# Editing a minibinder against a macro domain-containing protein

The target was a macro domain-containing protein, or possibly one domain of it.

Target sequence: MIGIVEGNLLEATEQVIVQQVNCQGVMGSGLAKQIRAKHPEVYRMYQAQCHGKRPQDLLGSIHAVYLRDENSKPEDKYEYVVNIFGQLNYGRENVLYTNYEALRKGLAVLRDDASALGISIAIPYNLGCGLANGDWDNVVYPMIQDIFKDYGVTIYKYEG

Starting minibinder sequence: MKERMEKILEEMEDVVEKEEGPKKLGAVNLAIGLIKMGEFEKALKLLKRRYSDETYEKLSKLVEEYEKIYKILEALK

Folding the sequences together gives this model.
Amino acid sequence: MIGIVEGNLLEATEQVIVQQVNCQGVMGSGLAKQIRAKHPEVYRMYQAQCHGKRPQDLLGSIHAVYLRDENSKPEDKYEYVVNIFGQLNYGRENVLYTNYEALRKGLAVLRDDASALGISIAIPYNLGCGLANGDWDNVVYPMIQDIFKDYGVTIYKYEG
Amino acid sequence: MKERMEKILEEMEDVVEKEEGPKKLGAVNLAIGLIKMGEFEKALKLLKRRYSDETYEKLSKLVEEYEKIYKILEALK
């Protein structure tokens, strides 16, 4: 069952929050910029993951960054940021940056791993659909519905 | 001891990247979070599910070493 809630993804109560990232090591705008600001270690680990690798070797994979350690604050509910390499490049042009097959592969891997472990997932509304220009209504939301039909996720829609 | 624990986690990523390739790092990253939480059985289950027997054997030895150190540190609290 997929639930859509009004709320800030960065205050999610699920164990995992998700974002789409490019394969070039840049978290410069939108949700990615907010995650970089709140969790600088996510950006560091993401950059390290991209360093020295061919971008096409990352495309379609996921990268989970565990946030809690001995110094973690108990009020933070989510424990991971999962980066889905759903786009090769990034930019501000009015072109499709989202690679739907790569995004689908990453979501499927996450669904398989999370369901095996009982890990709850929060997904941002318009995943891959901001500056990456994906089509939420006709492609991405149906994709999420299909992948997570047997393992529920919560979609966070921030209407600020 | 904490320094060795961090190196173990780095070695786990290196093993997966070398043996399985960078596209398969997702599962070891999730497992690392579980390991840091002390959920060793869940971590091993995920690693066995996602990786070849050869890779899993190397990873399981690293997890066992981490667990020993983890339990020593927990006992000192």

All structures and all effects of sequence changes were inferred by computer prediction rather than measured.

## 1. R49F

With R49F, in the binder's third helix, predicted affinity stayed about the same. The starting design had no reliable placement on the target, so there were no old contacts to compare. The new phenylalanine rested against target A116, a small nonpolar side chain on a helix, but this brought no clear benefit. The starting design remained the parent.

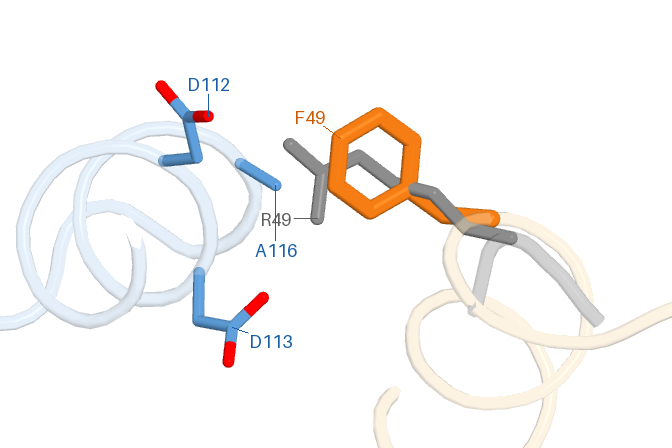
R49F near target D112, D113 and A116, with the old side chain in gray, the new one in orange and the target's residues in blue. Dashes in these pictures mark polar contacts in a single prediction; only those that persist from model to model count as bonds in the text.

## 2. A27R and G33S

The mutant carrying A27R and G33S came out behind in the prediction. Both edits enlarged small residues in the binder's second helix. Neither parent nor mutant settled into a trustworthy pose, so contacts could not explain the loss. Both edits were dropped.

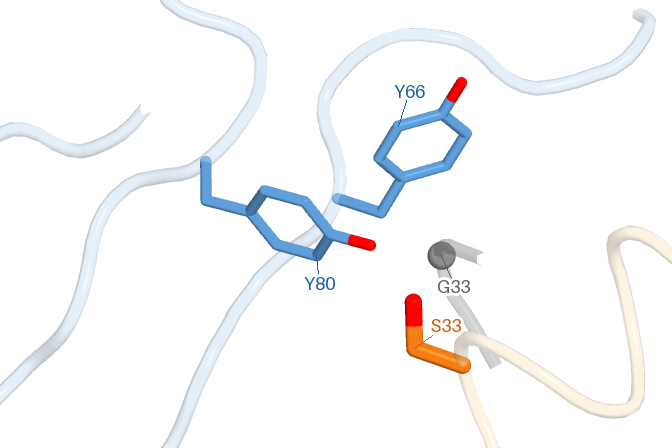
G33S with target Y66 and Y80.

## 3. R49A

Predicted binding was weaker with R49A, which was discarded. Again the binder's placement was uncertain. Since phenylalanine had been tolerated and alanine was not, the position may need some bulk more than it needs a positive charge.

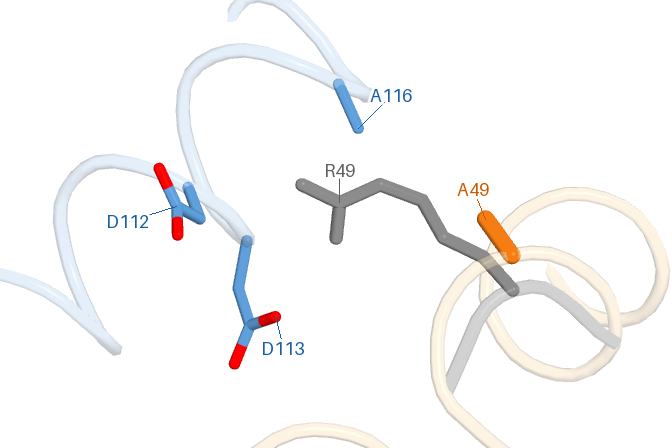
R49A with target D112, D113 and A116.

## 4. P22V

P22V increased predicted affinity. The binder now took up a defined pose, with its valine, early in the second helix, against target K53 and L58. A small branched hydrocarbon suits both a leucine and the nonpolar stem of a lysine, and this fit may have helped anchor the helix. The mutant became the parent.

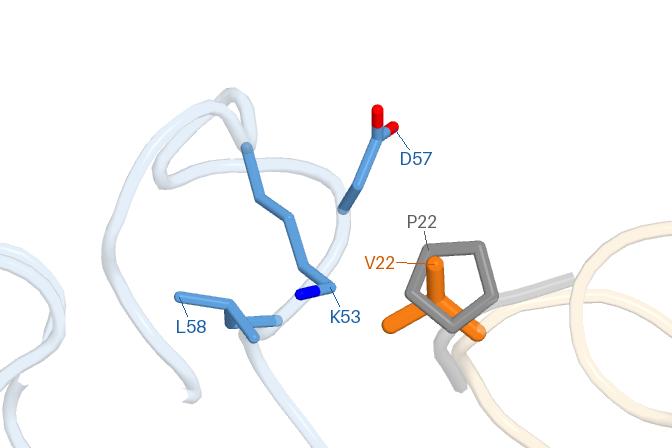
P22V with target K53, D57 and L58.

## 5. K23A and M37N

Together, K23A and M37N left predicted binding essentially unchanged. In the parent, binder K23 hydrogen-bonded to the backbone of target L59, and binder M37 lay against target Y66 and Y80. The shorter replacements only grazed target S61 and Y66, respectively. Meanwhile, binder N29 gained a hydrogen bond to the backbone of target A64, which may have offset the losses. Neither edit was kept.

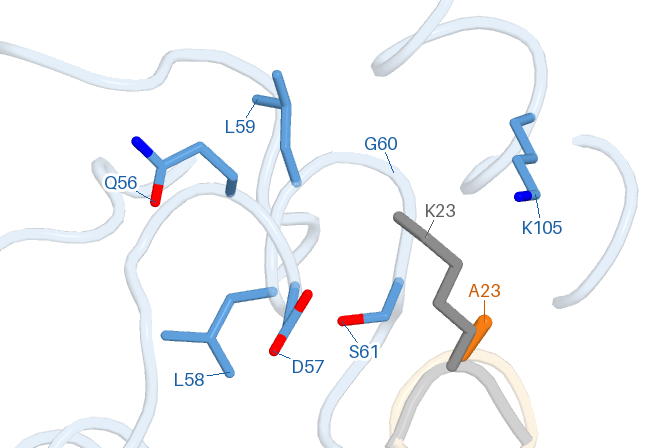
K23A with the target stretch from Q56 to S61.

## 6. N29L

Predicted affinity decreased with N29L, in the middle of the binder's second helix. The asparagine had touched A64 on a target strand. Leucine touched both A64 and H63, and binder E17 gained a salt bridge with target K53, yet the added contacts did not pay off. One possible reason is that leucine's side chain cannot hydrogen-bond to the polar backbone of the strand. The parent kept N29.

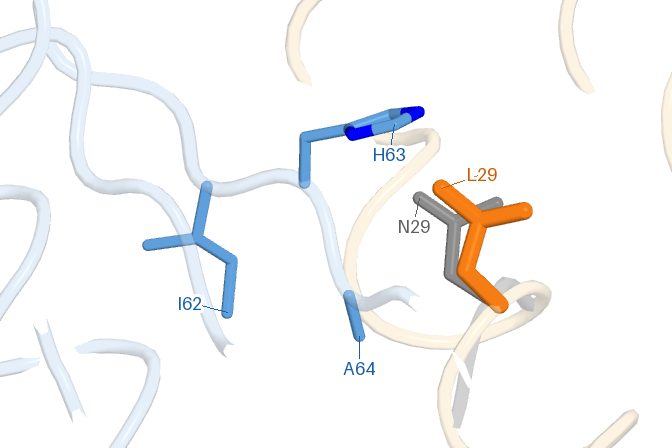
N29L with target I62, H63 and A64.

## 7. V22Q

V22Q fell behind the parent in the prediction. The valine's contacts with target K53 and L58 gave way to an uncertain pose. Glutamine is longer, more flexible and polar at its tip, so it probably fitted this patch less well. With proline also inferior, valine's particular shape seemed to matter, and it stayed.

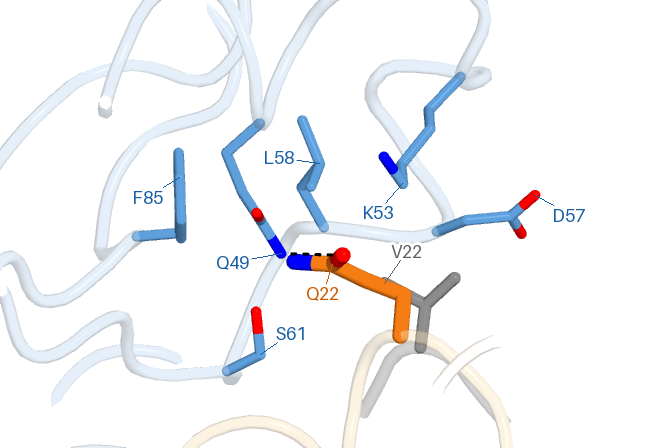
V22Q with target K53, D57, L58 and S61.

## 8. L30G

L30G made predicted binding much weaker. Binder L30 had nestled among target A64, Y80 and D113, where strands meet a helix, while its backbone hydrogen-bonded to Y80. With glycine, the binder could no longer be placed reliably. The edit probably emptied a central packing site and may also have loosened the second helix, since glycine forms helices poorly. Leucine was retained.

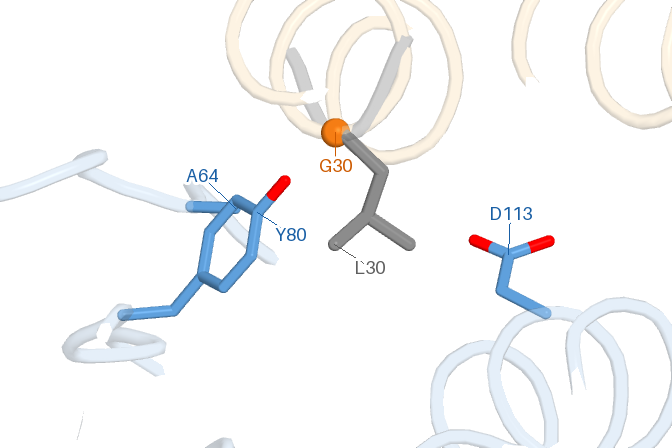
L30G with target A64, Y80 and D113.

## 9. G26M

G26M came out about level with the parent in the prediction. This glycine in the binder's second helix had only brushed target I62 and D113, whereas methionine reached into a largely nonpolar recess lined by target I62, A64, V82, V109 and D113.

Elsewhere, binder E17 paired with target K53, binder N29 hydrogen-bonded to the target A64 backbone, and binder L30 reached target L117. However, binder L34 lost its backbone hydrogen bond to target Y80, and binder L46 lost contact with target D113. Filling the recess apparently traded some contacts for others, and the edit was not adopted.

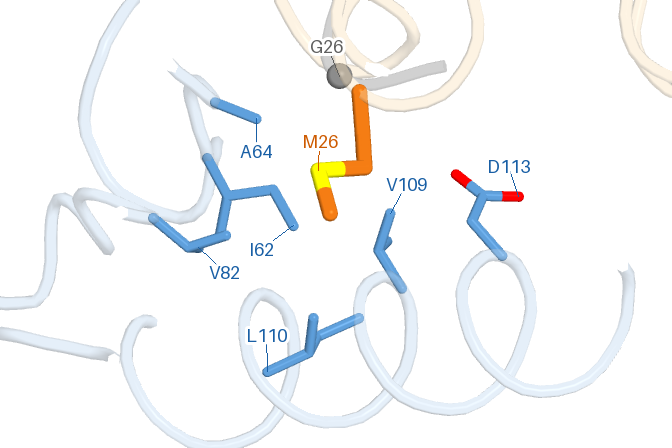
G26M with target I62, A64, V82, V109 and D113.

## 10. K42W and L46K

Combining K42W and L46K, both in the binder's third helix, sharply decreased predicted affinity. Binder K42 had been at the fringe of target L117, while binder L46 sat against both D113 and L117. The mutant had no dependable pose. Putting a charge in place of a packed leucine could have been costly even near an aspartate, but the bulky tryptophan might also have been responsible. Both edits were set aside.

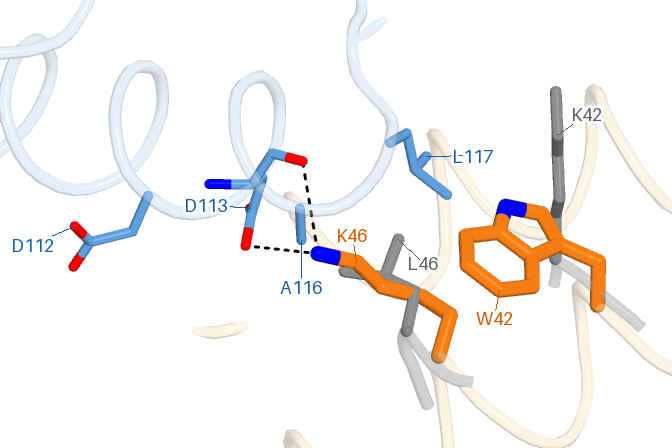
L46K and K42W with target D112, D113, A116 and L117.

## 11. G33N

The G33N mutant finished far behind in the prediction and was discarded. Binder G33 had lightly touched target Y66 and Y80, and with asparagine the pose became uncertain. Having no side chain probably let the helix lie close to these two rings. The earlier loss with G33S agreed with that reading, although that mutant also carried A27R.

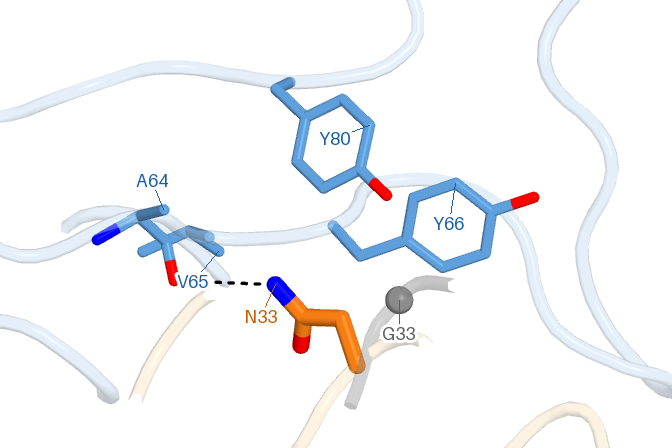
G33N with target A64, V65, Y66 and Y80.

## 12. E17R and K23S

Predicted binding was far weaker with E17R and K23S, and neither was kept. E17, in the binder's first helix, had skimmed target K53, and binder K23 had hydrogen-bonded to the target L59 backbone. No reliable pose remained. Arginine may have repelled target K53, and serine was probably too short to replace the lysine. Shortening residue 23 had been tolerated in mutant 5, however, and the two effects could not be separated here.

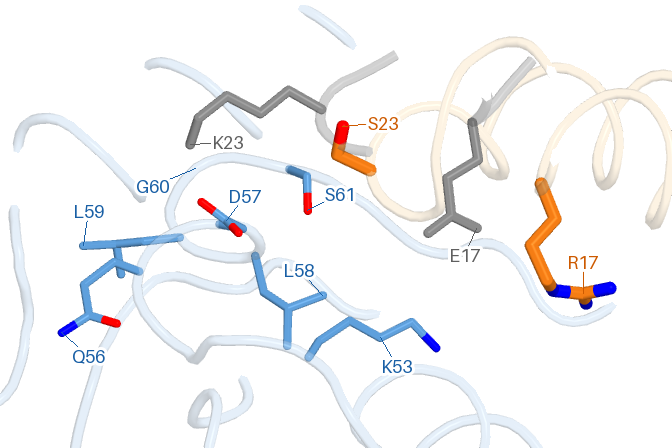
K23S and E17R with target K53, D57, L59 and S61.

## 13. K24A and M37K

K24A and M37K together produced a large increase in predicted affinity. Binder residue 24 made no consistent target contact before or after. At binder position 37, methionine had lain against target Y66 and Y80. Lysine kept the Y66 contact and added a salt bridge with E79, in a target loop. Binder N29 also gained a hydrogen bond to the target A64 backbone.

Lysine plausibly suited this spot because its long stem can rest on a ring while its charged tip reaches an acid. Still, the helix-favoring alanine could have helped indirectly, so the credit belonged to the pair. Both edits passed into the new parent.

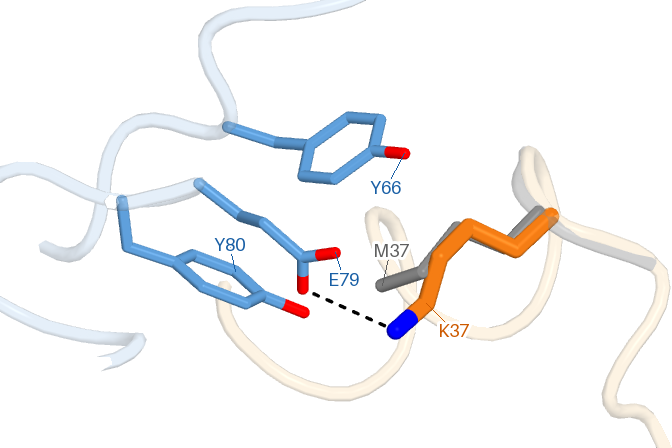
M37K with target Y66, E79 and Y80.

## 14. N29Q

With N29Q, predicted binding became much stronger. In this parent, binder N29 already touched target H63 and A64 and hydrogen-bonded to the A64 backbone. Glutamine preserved all of that and added a hydrogen bond to Q49, on a target helix. Its extra methylene probably let the amide span both partners, which asparagine had not done and leucine could not do. This mutant took over as the parent.

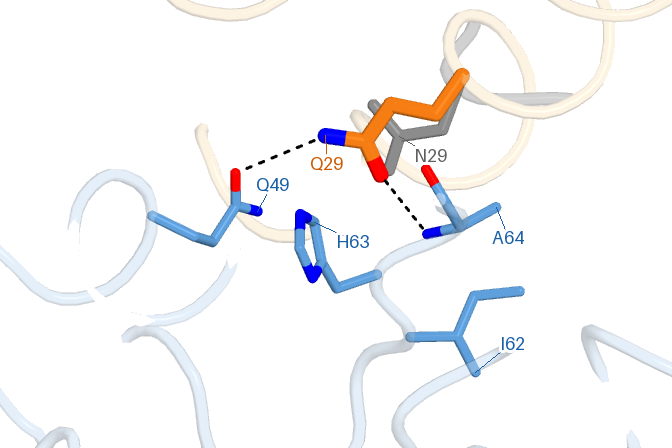
N29Q with target Q49, I62, H63 and A64.

## 15. L25V and A27R

Predicted affinity decreased steeply with L25V and A27R, both in the binder's second helix. Residue 25 only grazed target Q49 as either leucine or valine. Binder A27 had been in slight contact with target D113, whereas arginine formed a salt bridge with it and leaned on target I62 and V109. Binder G26 also gained a backbone-to-backbone hydrogen bond with target A64, and binder R49 a salt bridge with target D112.

Against those gains, binder Q29 lost its contacts with target Q49 and H63, and binder E17 lost its salt bridge to target K53. The helix may have shifted to accommodate the arginine, though A27R was never tested alone. The parent stayed unchanged.

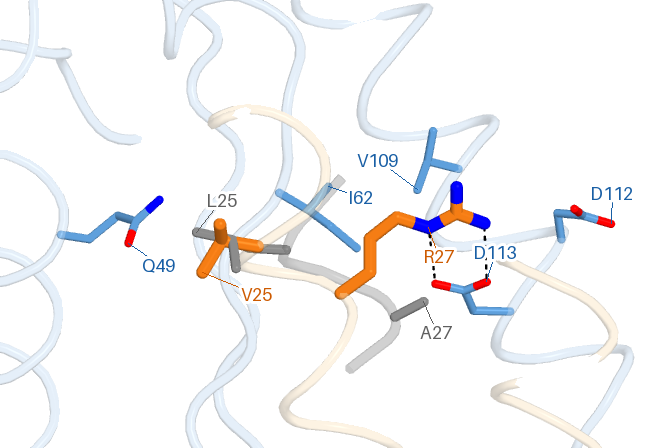
A27R and L25V with target Q49, I62, V109, D112 and D113.

## 16. E17K and R49L

E17K with R49L made little difference to predicted affinity. Binder residue 17 exchanged its salt bridge with target K53 for a close approach of like charges, and leucine at binder position 49 touched target A116 more lightly than arginine had. Perhaps in compensation, binder K45 hydrogen-bonded to the target A116 backbone, and binder R50 gained packing and a hydrogen bond to the backbone of target D112. The E17 salt bridge thus appeared dispensable in this setting. Neither edit was carried forward.

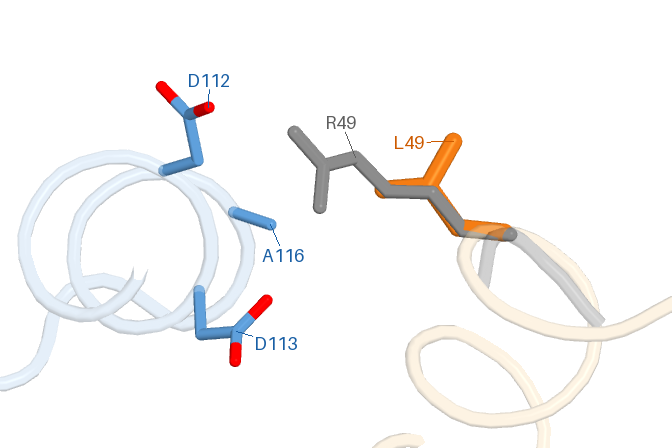
R49L with target D112, D113 and A116.

## The final design

The best design was mutant 14, carrying P22V, K24A, N29Q and M37K. It came out far ahead of the start in the prediction, with a confidently modelled interface.

Final sequence: MKERMEKILEEMEDVVEKEEGVKALGAVQLAIGLIKKGEFEKALKLLKRRYSDETYEKLSKLVEEYEKIYKILEALK

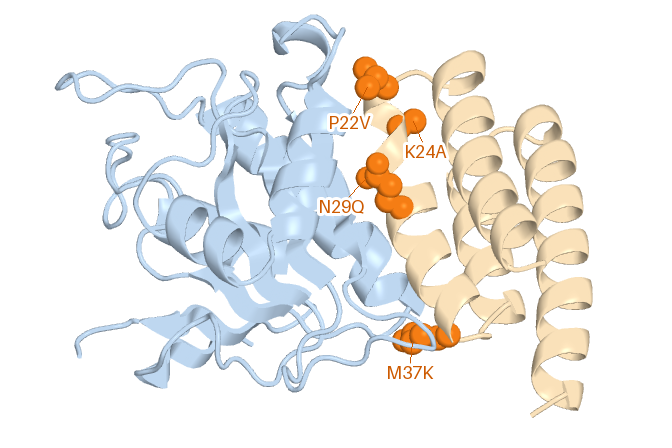
The final complex, with the target in pale blue, the binder in pale orange and the side chains that differ from the start as orange spheres.

## What this target wants from a binder

The predictions favored a binder whose second helix lay along the target's strands. Single edits supported valine at binder position 22 beside target K53, glutamine at 29 linking target Q49 to the A64 backbone, leucine at 30 among target A64, Y80 and D113, and glycine at 33 facing the target's tyrosines. Lysine at 37, reaching target Y66 and E79, was favored in combination with alanine at 24.

The third helix covered a target helix, with binder L46 against target D113 and L117, binder R50 salt-bridged to D113, and a sizable side chain at binder position 49 near target A116. Binder K23, L34 and K36 added contacts with target L59, Y80 and Y66, respectively.

The predictions disfavored glutamine at binder position 22, leucine at 29, glycine at 30, asparagine at 33 and alanine at 49. Arginine at 17 or 27, serine at 23 or 33, valine at 25, tryptophan at 42 and lysine at 46 were suspect too, but appeared only in paired edits. Extra contacts alone were no guide: the modelled gains came when new interactions were added with the central ones intact.